User: The target is a SWIB-domain-containing protein from Phaffomycetaceae.

Target sequence: MTSLDRYIPMIDAILSASDFEQVSVKRIRKALQELYAVEFVENKAQINELILSRFHLYEERESSGEPAPKKVKKPVAKRKKQVKSESTVPRTTSISSLELNLSPKLTNLLGETRLPRTQVVKRVWDYIKEHNLQNPNDRREILCDDKMSEIFGKKTTMFKLNKALSAHLYKDDE

Starting minibinder: NDEDEPSLAELIDGAIPFEYIKKAKDREMMKDMIFRLGRFIIREEAMPEPSPEKLRVAKSLLMRVLDKLLELADQ

The two are predicted to dock like this:
């Protein structure tokens, strides 16, 4: 098994130095191939996914404007469960389907008071796409309508969206 | 203070001379420059008080050299 984590520092450096308009997953992958003299043939999907995950994390940090203390290198190769995978992998556990409380503003947007985190993320993105809130000149920018503005402000990015959603989700503290 | 810590800006200038950039056909030199700049950027961003000017210079140089490297790779 090859660890793609060795490329994370360089991916982060390139993302930090790039404008969002100039960076793409393909360009970064080509850069890694030239720098490390490798070809991502069998793990092309895995390296693409890693680059994309770093891009989202970088976008979250830039939108906050605060210095990020440390990147979580949690991109463990959970996907390395081999392509010859079994028919299905049961994802449902009581923990993974744990419902979180939604803030009043988020409840107003989605119409639910409790949802699993993954469902919250999905429904917010469905709302964005259904209402065409993405900037056509920059699909990473979201031009919020009235309801979303109460949570995210008049303009947000994919990065700030994910961070703000986490702030509006909380566990039962009892 | 300022007499102790000019090394970050000086490191950038000393590590990546502009004459290396003029020699755009040397792939190994360009790779080395990109690795050194990348390590500098990651290290500097992790500092308690990062230097915005050193980061701006390092990032600009990284992208210039990377663009050149990728242009040569398209041959």
């Amino acid at each position: 098994m090859t660890s793609l984590d060795r490329y994370i520092p360089m991916i982060d450096a390139i993302l930090s130095a790039s404008d969002f308009e100039q960076v793409s997953v393909k360009r970064i992958r080509k850069a890694l191939q030239e720098l490390y003299a490798v070809e991502f043939v069998e793990n092309k999907a895995q390296i693409n996914e890693l680059i994309l995950s770093r891009f989202h994390l970088y976008e979250e940090r830039e939108s906050s404007g605060e210095p990020a203390p440390k990147k979580v290198k949690k991109p463990v190769a959970k996907r390395k469960k081999q392509v010859k995978s079994e028919s299905t992998v049961p994802r449902t556990t009581s923990i993974s389907s744990l419902e979180l409380n939604l803030s009043p503003k988020l409840t107003n947007l989605l119409g639910e008071t409790r949802l699993p985190r993954t469902q919250v993320v999905k429904r917010v993105w469905d709302y964005i796409k259904e209402h065409n809130l993405q900037n056509p000149n920059d699909r990473r920018e979201i031009l919020c309508d009235d309801k979303m503005s109460e949570i995210f402000g008049k303009k947000t990015t994919m990065f700030k969206l994910n961070k703000a959603l986490s702030a509006h989700l909380y566990k039962d503290d009892e | 203070n300022d007499e102790d810590e000019p090394s970050l800006a000086e490191l950038i200038d000393g590590a990546i001379p502009f004459e290396y950039i003029k020699k755009a056909k040397d792939r190994e030199m360009m790779k080395d420059m990109i690795f050194r700049l990348g390590r500098f950027i990651i290290r500097e961003e992790a500092m308690p008080e990062p230097s915005p000017e050193k980061l701006r210079v390092a990032k600009s140089l990284l992208m210039r050299v990377l663009d050149k490297l990728l242009e040569l790779a398209d041959q």

All structures and binding effects here are computational predictions, not experimental measurements.

The first candidate carries L66V, D67Q and A73R. In the starting binder, L66 rests on target I14 and A31, D67 forms a salt bridge with target R27, and A73 touches target E34. Is predicted binding enhanced?

Advisor: No, it is greatly diminished, and the starting design remains the reference, the best so far. No reliable pose emerges. A shorter hydrophobic side chain and a lost charge pair could both hurt, but the substitutions cannot be judged separately.

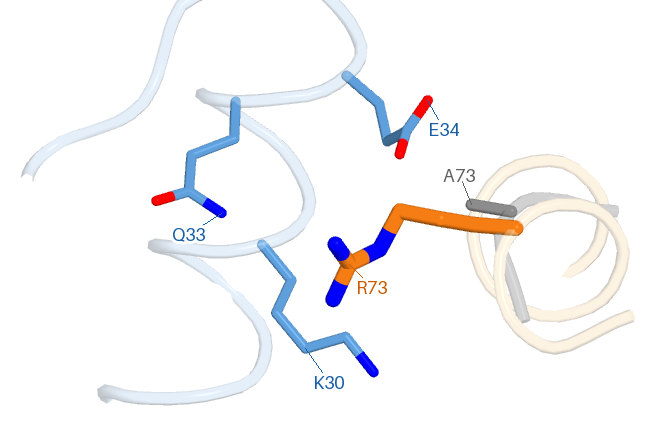
Binder A73R near target K30, Q33 and E34, with the old side chain gray, the new one orange and target residues blue. Dashes in these pictures mark polar contacts in a single prediction; the discussion ignores those that don't recur across predictions.

User: Binder F35 lies against target M10, L35 and Y36, K59 hydrogen-bonds to target S16 and touches A17, and A73 meets target E34. Do F35I, K59I and A73K improve complementarity at the interface?

Advisor: No, predicted binding worsens sharply. The binder cannot be placed with confidence, so there are no new contacts to show which substitution is responsible.

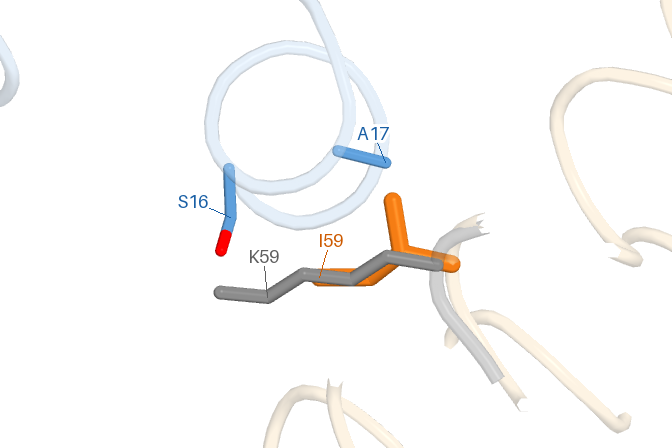
Binder K59I beside target S16 and A17.

User: Binder E5 sits in a loop with no steady target contact. Does E5D impair binding?

Advisor: No, predicted binding is left about intact. The pose shifts, but D5 also finds no lasting partner. Shortening an unengaged acidic side chain probably matters little, and the reference stays.

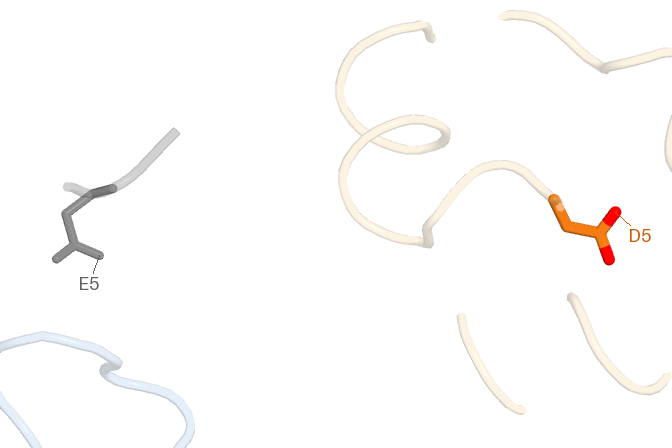
Binder E5D, with no target residue close enough to draw.

User: Next come F35R, G38S and L66M. In binder helix 2, F35 covers target M10, L35 and Y36, and G38 grazes target A13. In helix 3, L66 meets target I14 and A31. Would these be expected to raise or lower binding relative to the reference?

Advisor: Lower it, most likely. In a shifted pose, S38 reaches target M10 and M66 keeps leucine's partners. R35 hydrogen-bonds to the backbone of target L35 but loses the ring's packing. A charge probably suits this hydrophobic patch poorly, though F35R is not tested alone.

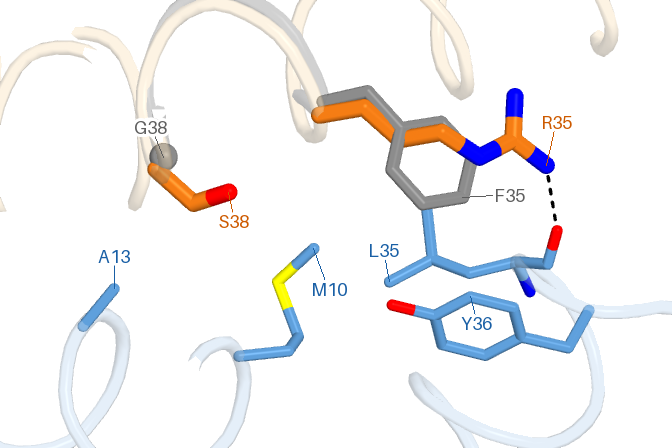
Binder F35R and G38S with target M10, A13, L35 and Y36.

User: K59I alone replaces the helix 3 lysine that bonds to target S16 and lies against A17. Is binding enhanced?

Advisor: No, it is predicted to fall steeply, with no dependable pose. Isoleucine cannot make side-chain hydrogen bonds, and its branched shape may fit poorly here. This substitution could be enough to explain the second candidate's result.

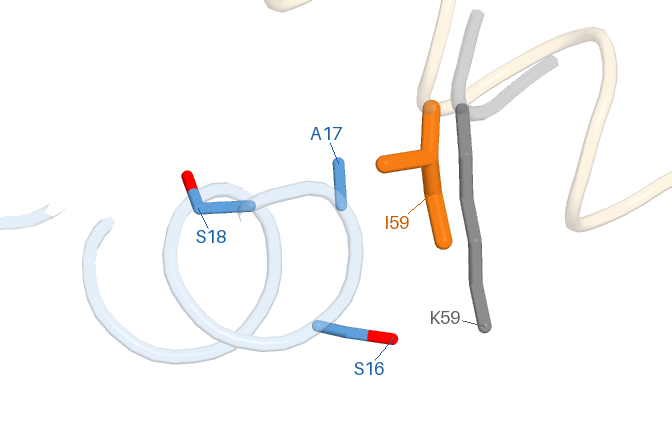
Binder K59I near target S16, A17 and S18.

User: Binder L70, in helix 3, nestles among target R27, K30, A31 and E34. Does L70F improve the fit?

Advisor: No, modelled binding worsens. F70 keeps those partners except E34, the pose moves, and binder D74 loses its salt bridge to target K30. The rigid ring may be too bulky to sit as leucine does.

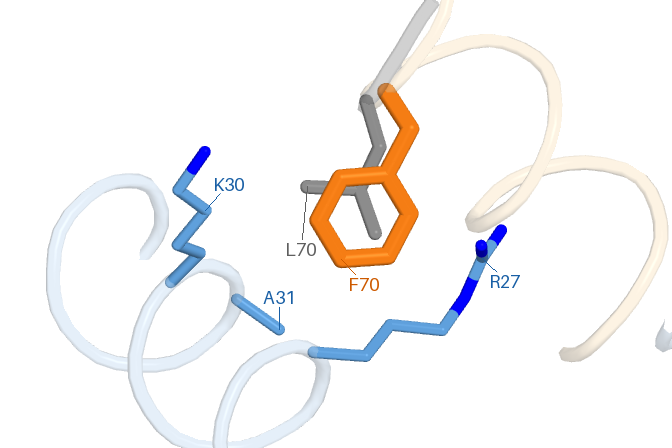
Binder L70F with target R27, K30 and A31.

User: Binder I41 skims target S16, L70 occupies that same site around target A31, and D74 pairs with target K30. Do I41F, L70Q and D74G impair binding?

Advisor: Yes, predicted binding is impaired, and the pose is different. F41 settles on target S16 and A17, but Q70 only brushes target R27 and G74 has no steady partner. The packing and charge pairing lost from helix 3 plausibly outweigh the gain.

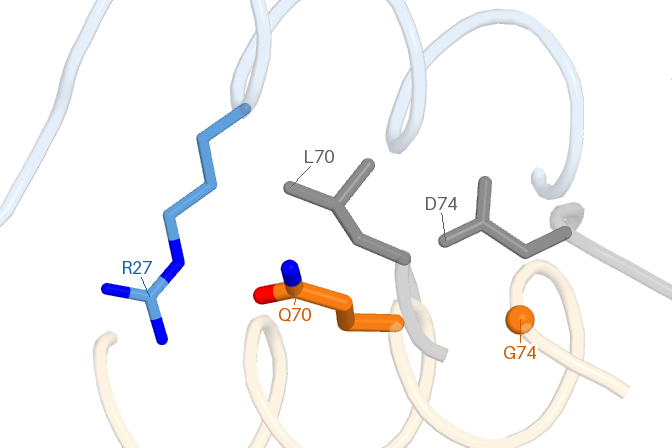
Binder L70Q and D74G with target R27.

User: Would K59Q, again replacing the binder lysine at target S16 and A17, be expected to raise or lower binding?

Advisor: Neither, most likely, so it is not carried forward. Q59 hydrogen-bonds to the side chain and backbone of target S16 and still touches A17. The pose shifts, parting binder M63 from target S18 and binder D74 from target K30. The contrast with isoleucine suggests that a flexible polar side chain matters more here than charge.

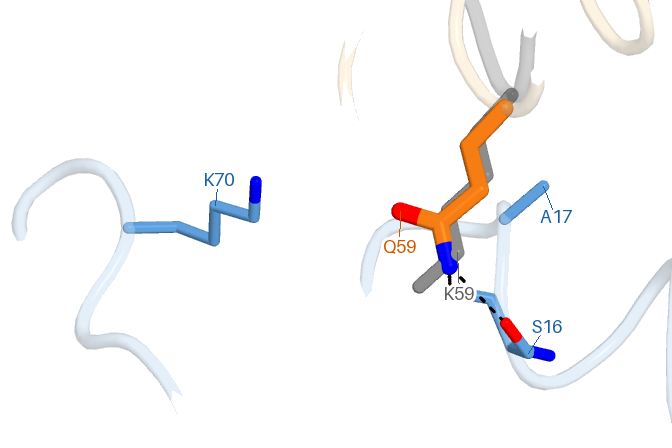
Binder K59Q with target S16, A17 and K70.

User: Binder I42 contacts target D12 and A13, L62 lightly touches target A13, I14 and A17, and L70 sits among target R27, K30, A31 and E34. Is binding enhanced by I42A, L62M and L70N?

Advisor: No, computed binding is greatly diminished, and no trustworthy pose remains. Removing hydrophobic bulk from both helices 2 and 3 is a plausible cause, but there are no contacts to confirm it.

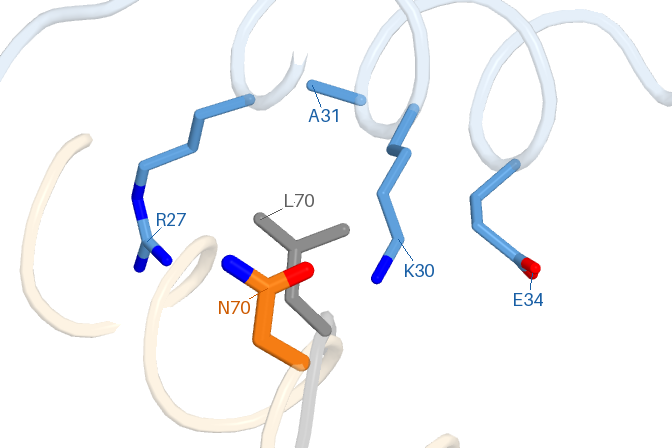
Binder L70N near target R27, K30, A31 and E34.

User: Binder E45 hydrogen-bonds to target S16, while L62 just reaches target A13, I14 and A17. Do E45H and L62M improve complementarity?

Advisor: No, predicted binding is essentially unchanged, and the reference stands. In a shifted pose, M62 sits more firmly on target A13 and I14, but neither H45 nor binder K59 bonds to target S16. Better packing may offset those losses, which also suggests that K59I costs more than a hydrogen bond.

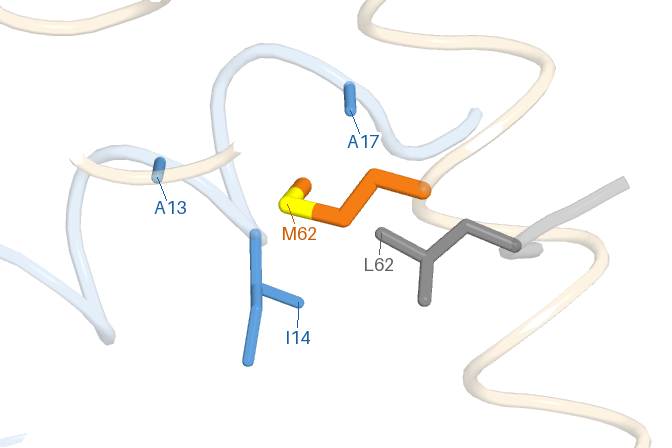
Binder L62M with target A13, I14 and A17.

User: Binder F35 rests on target M10, L35 and Y36, and K68, in helix 3, has no steady target contact. Do F35M and K68A impair binding?

Advisor: No, they improve predicted binding, and this candidate becomes the reference. M35 keeps target L35 and Y36, while A68 stays unengaged. As the pose shifts, binder M63 leaves target S18, but binder D4 and E10 gain target K163, and binder A9 gains target R117. Flexible methionine may allow this repositioning while staying hydrophobic, although K68A could contribute too.

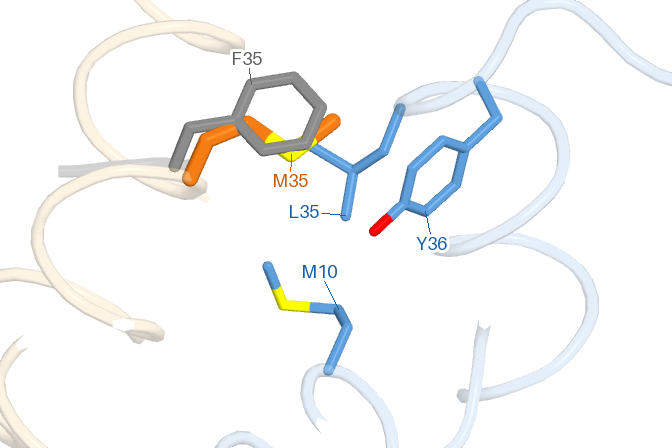
Binder F35M with target M10, L35 and Y36.

User: In this reference, binder Y20 in helix 1 contacts target W125 and K129 and hydrogen-bonds to D126. Binder L37 touches target F159, and M63 touches target A17. Would Y20H, L37I and M63P be expected to raise or lower binding?

Advisor: Lower it, most likely. H20 keeps target W125 and D126 but loses K129, I37 leaves target F159, and P63 only grazes target A17 and R27. Binder A9 and E10 lose contacts too. Reduced packing and a helix-disrupting proline could each be responsible.

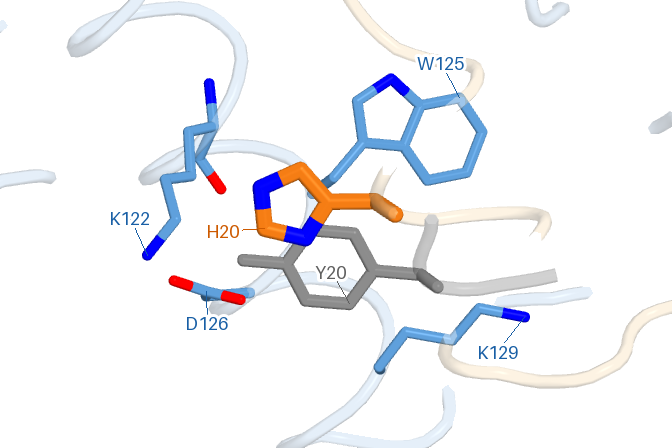
Binder Y20H with target K122, W125, D126 and K129.

User: Binder E5 now makes a backbone hydrogen bond to target K163, its loop neighbor P6 has no steady partner, and R36 in helix 2 lies on target F159. Is binding enhanced by E5D, P6F and R36N?

Advisor: Yes, predicted binding is enhanced, and all three enter the reference. D5 and N36 preserve the old contacts, while F6 packs against target F159 and K163. Binder D4 loses target K163, and binder I21 loses target M158. The added aromatic packing is the likeliest benefit, though no candidate isolates it.

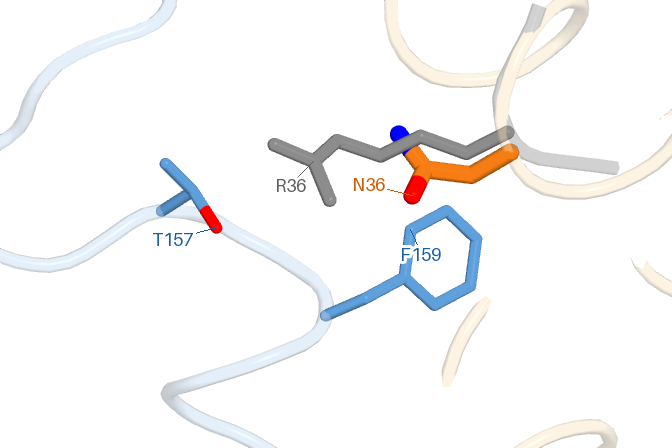
Binder R36N with target T157 and F159.

User: Binder E10, in helix 1, touches target N162, forms a salt bridge with K163 and hydrogen-bonds to S166. Binder Y20 engages target W125, D126 and K129. Do E10W and Y20V improve complementarity?

Advisor: No, modelled binding worsens. W10 lies against target F159 and N162 without glutamate's polar bonds, and V20 retains only target W125. Contacts elsewhere are both gained and lost. These sites probably need polar partners as well as packing.

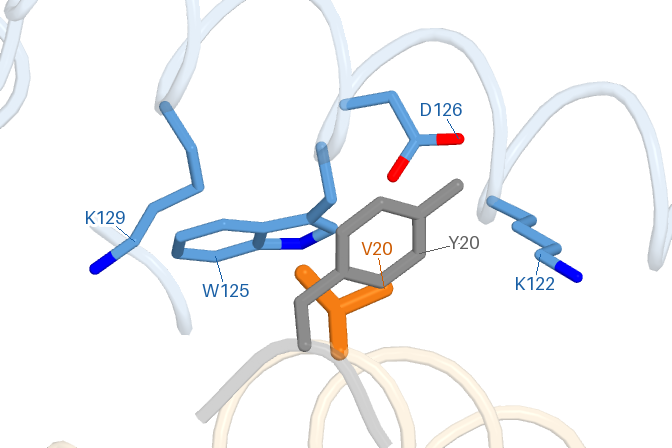
Binder Y20V with target K122, W125, D126 and K129.

User: Binder P17, within helix 1, sits against target W125 and M158. Does P17A impair binding?

Advisor: No, it improves predicted binding and joins the reference. A17 keeps both partners. Binder E10 adds a backbone hydrogen bond to target N162, Y20 trades target K129 for K122, and M29 loses target R139 and M158. Alanine restores the backbone amide hydrogen that proline lacks, so it probably permits a more regular helix while staying small.

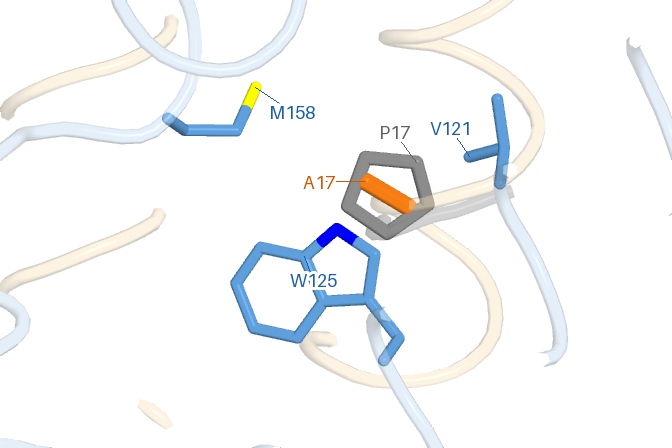
Binder P17A with target V121, W125 and M158.

User: Binder E10 bonds with target N162, K163 and S166, M35 rests on target L35 and Y36, and A73 touches target E34. Would E10Y, M35K and A73D be expected to raise or lower binding?

Advisor: Lower it, most likely, and by a lot. Y10 touches target N162 and K163 but loses the polar bonds. K35 lies along target M10, L35 and Y36, bonding to the L35 backbone, and D73 has no steady contact. Plausible costs are the lost salt bridge, a charge on a hydrophobic patch and repulsion from target E34.

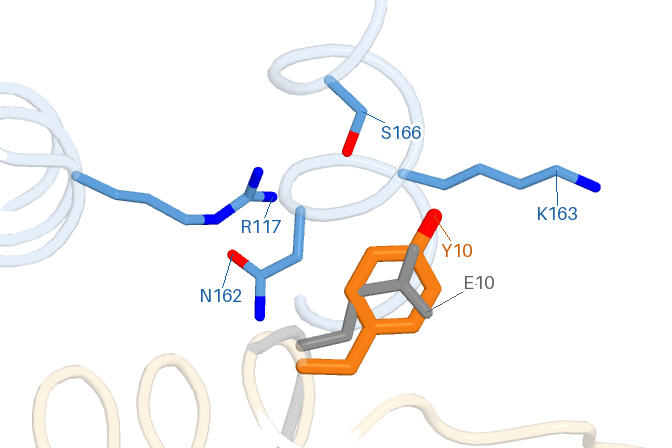
Binder E10Y with target R117, N162, K163 and S166.

User: Binder I16, in helix 1, contacts target T118, V121 and K122. Is binding enhanced by I16V?

Advisor: No, it is predicted to be essentially unaltered, so I16 stays. Valine reaches the same residues, suggesting that isoleucine's extra carbon adds little.

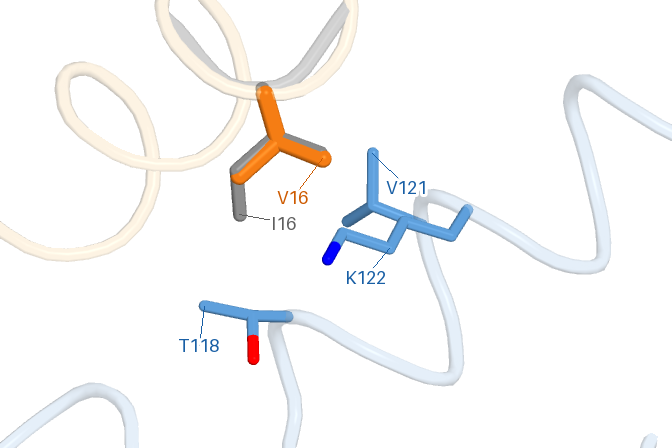
Binder I16V with target T118, V121 and K122.

User: Binder A9, also in helix 1, touches target R117. Does A9E improve complementarity?

Advisor: No, computed binding is about the same, and A9 stays. E9 rests against target R117, and binder Y20 regains target K129. Despite the opposite charges, E9 forms no salt bridge, which may explain the lack of benefit.

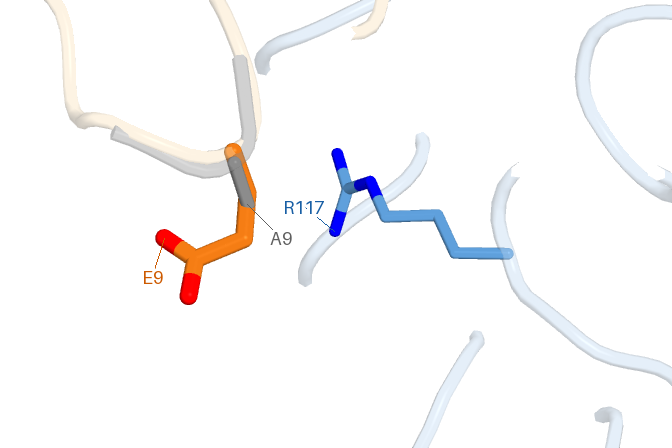
Binder A9E beside target R117.

User: Which design is best overall, and what does this target want from a binder?

Advisor: The best carries E5D, P6F, P17A, F35M, R36N and K68A. It has a confidently modelled interface and is predicted to bind far better than the start.

Its sequence is: NDEDDFSLAELIDGAIAFEYIKKAKDREMMKDMIMNLGRFIIREEAMPEPSPEKLRVAKSLLMRVLDALLELADQ

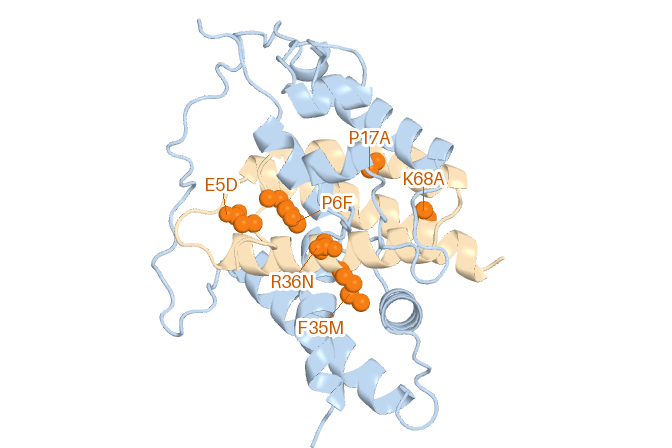
The final complex, with the target pale blue, the binder pale orange and side chains that differ from the start as orange spheres.

The predictions favor a binder that engages two target regions. At the first, they favor hydrophobic side chains: binder I34 and M35 around target L35, I42 on target D12 and A13, L66 on target I14 and A31, and L70 along target R27 and K30. Binder position 59 suits a flexible polar residue, lysine or glutamine, beside target S16.

At the second, they favor a small, helix-friendly alanine at binder position 17, against target W125 and M158, and accept isoleucine or valine at 16. Combined substitutions suggest an aromatic at 6 against target F159, glutamate at 10 for target K163 and S166, and tyrosine at 20 for target W125 and D126. Binder D13, D26 and D67 form modelled salt bridges with target R117, R139 and R27, respectively, though their individual worth is untested.

The predictions argue against isoleucine at binder position 59, phenylalanine at 70 and proline at 17. With less certainty, because other substitutions accompany them, they also disfavor positive charge at 35, proline at 63, polar residues at 70 and an acid at 73, next to target E34.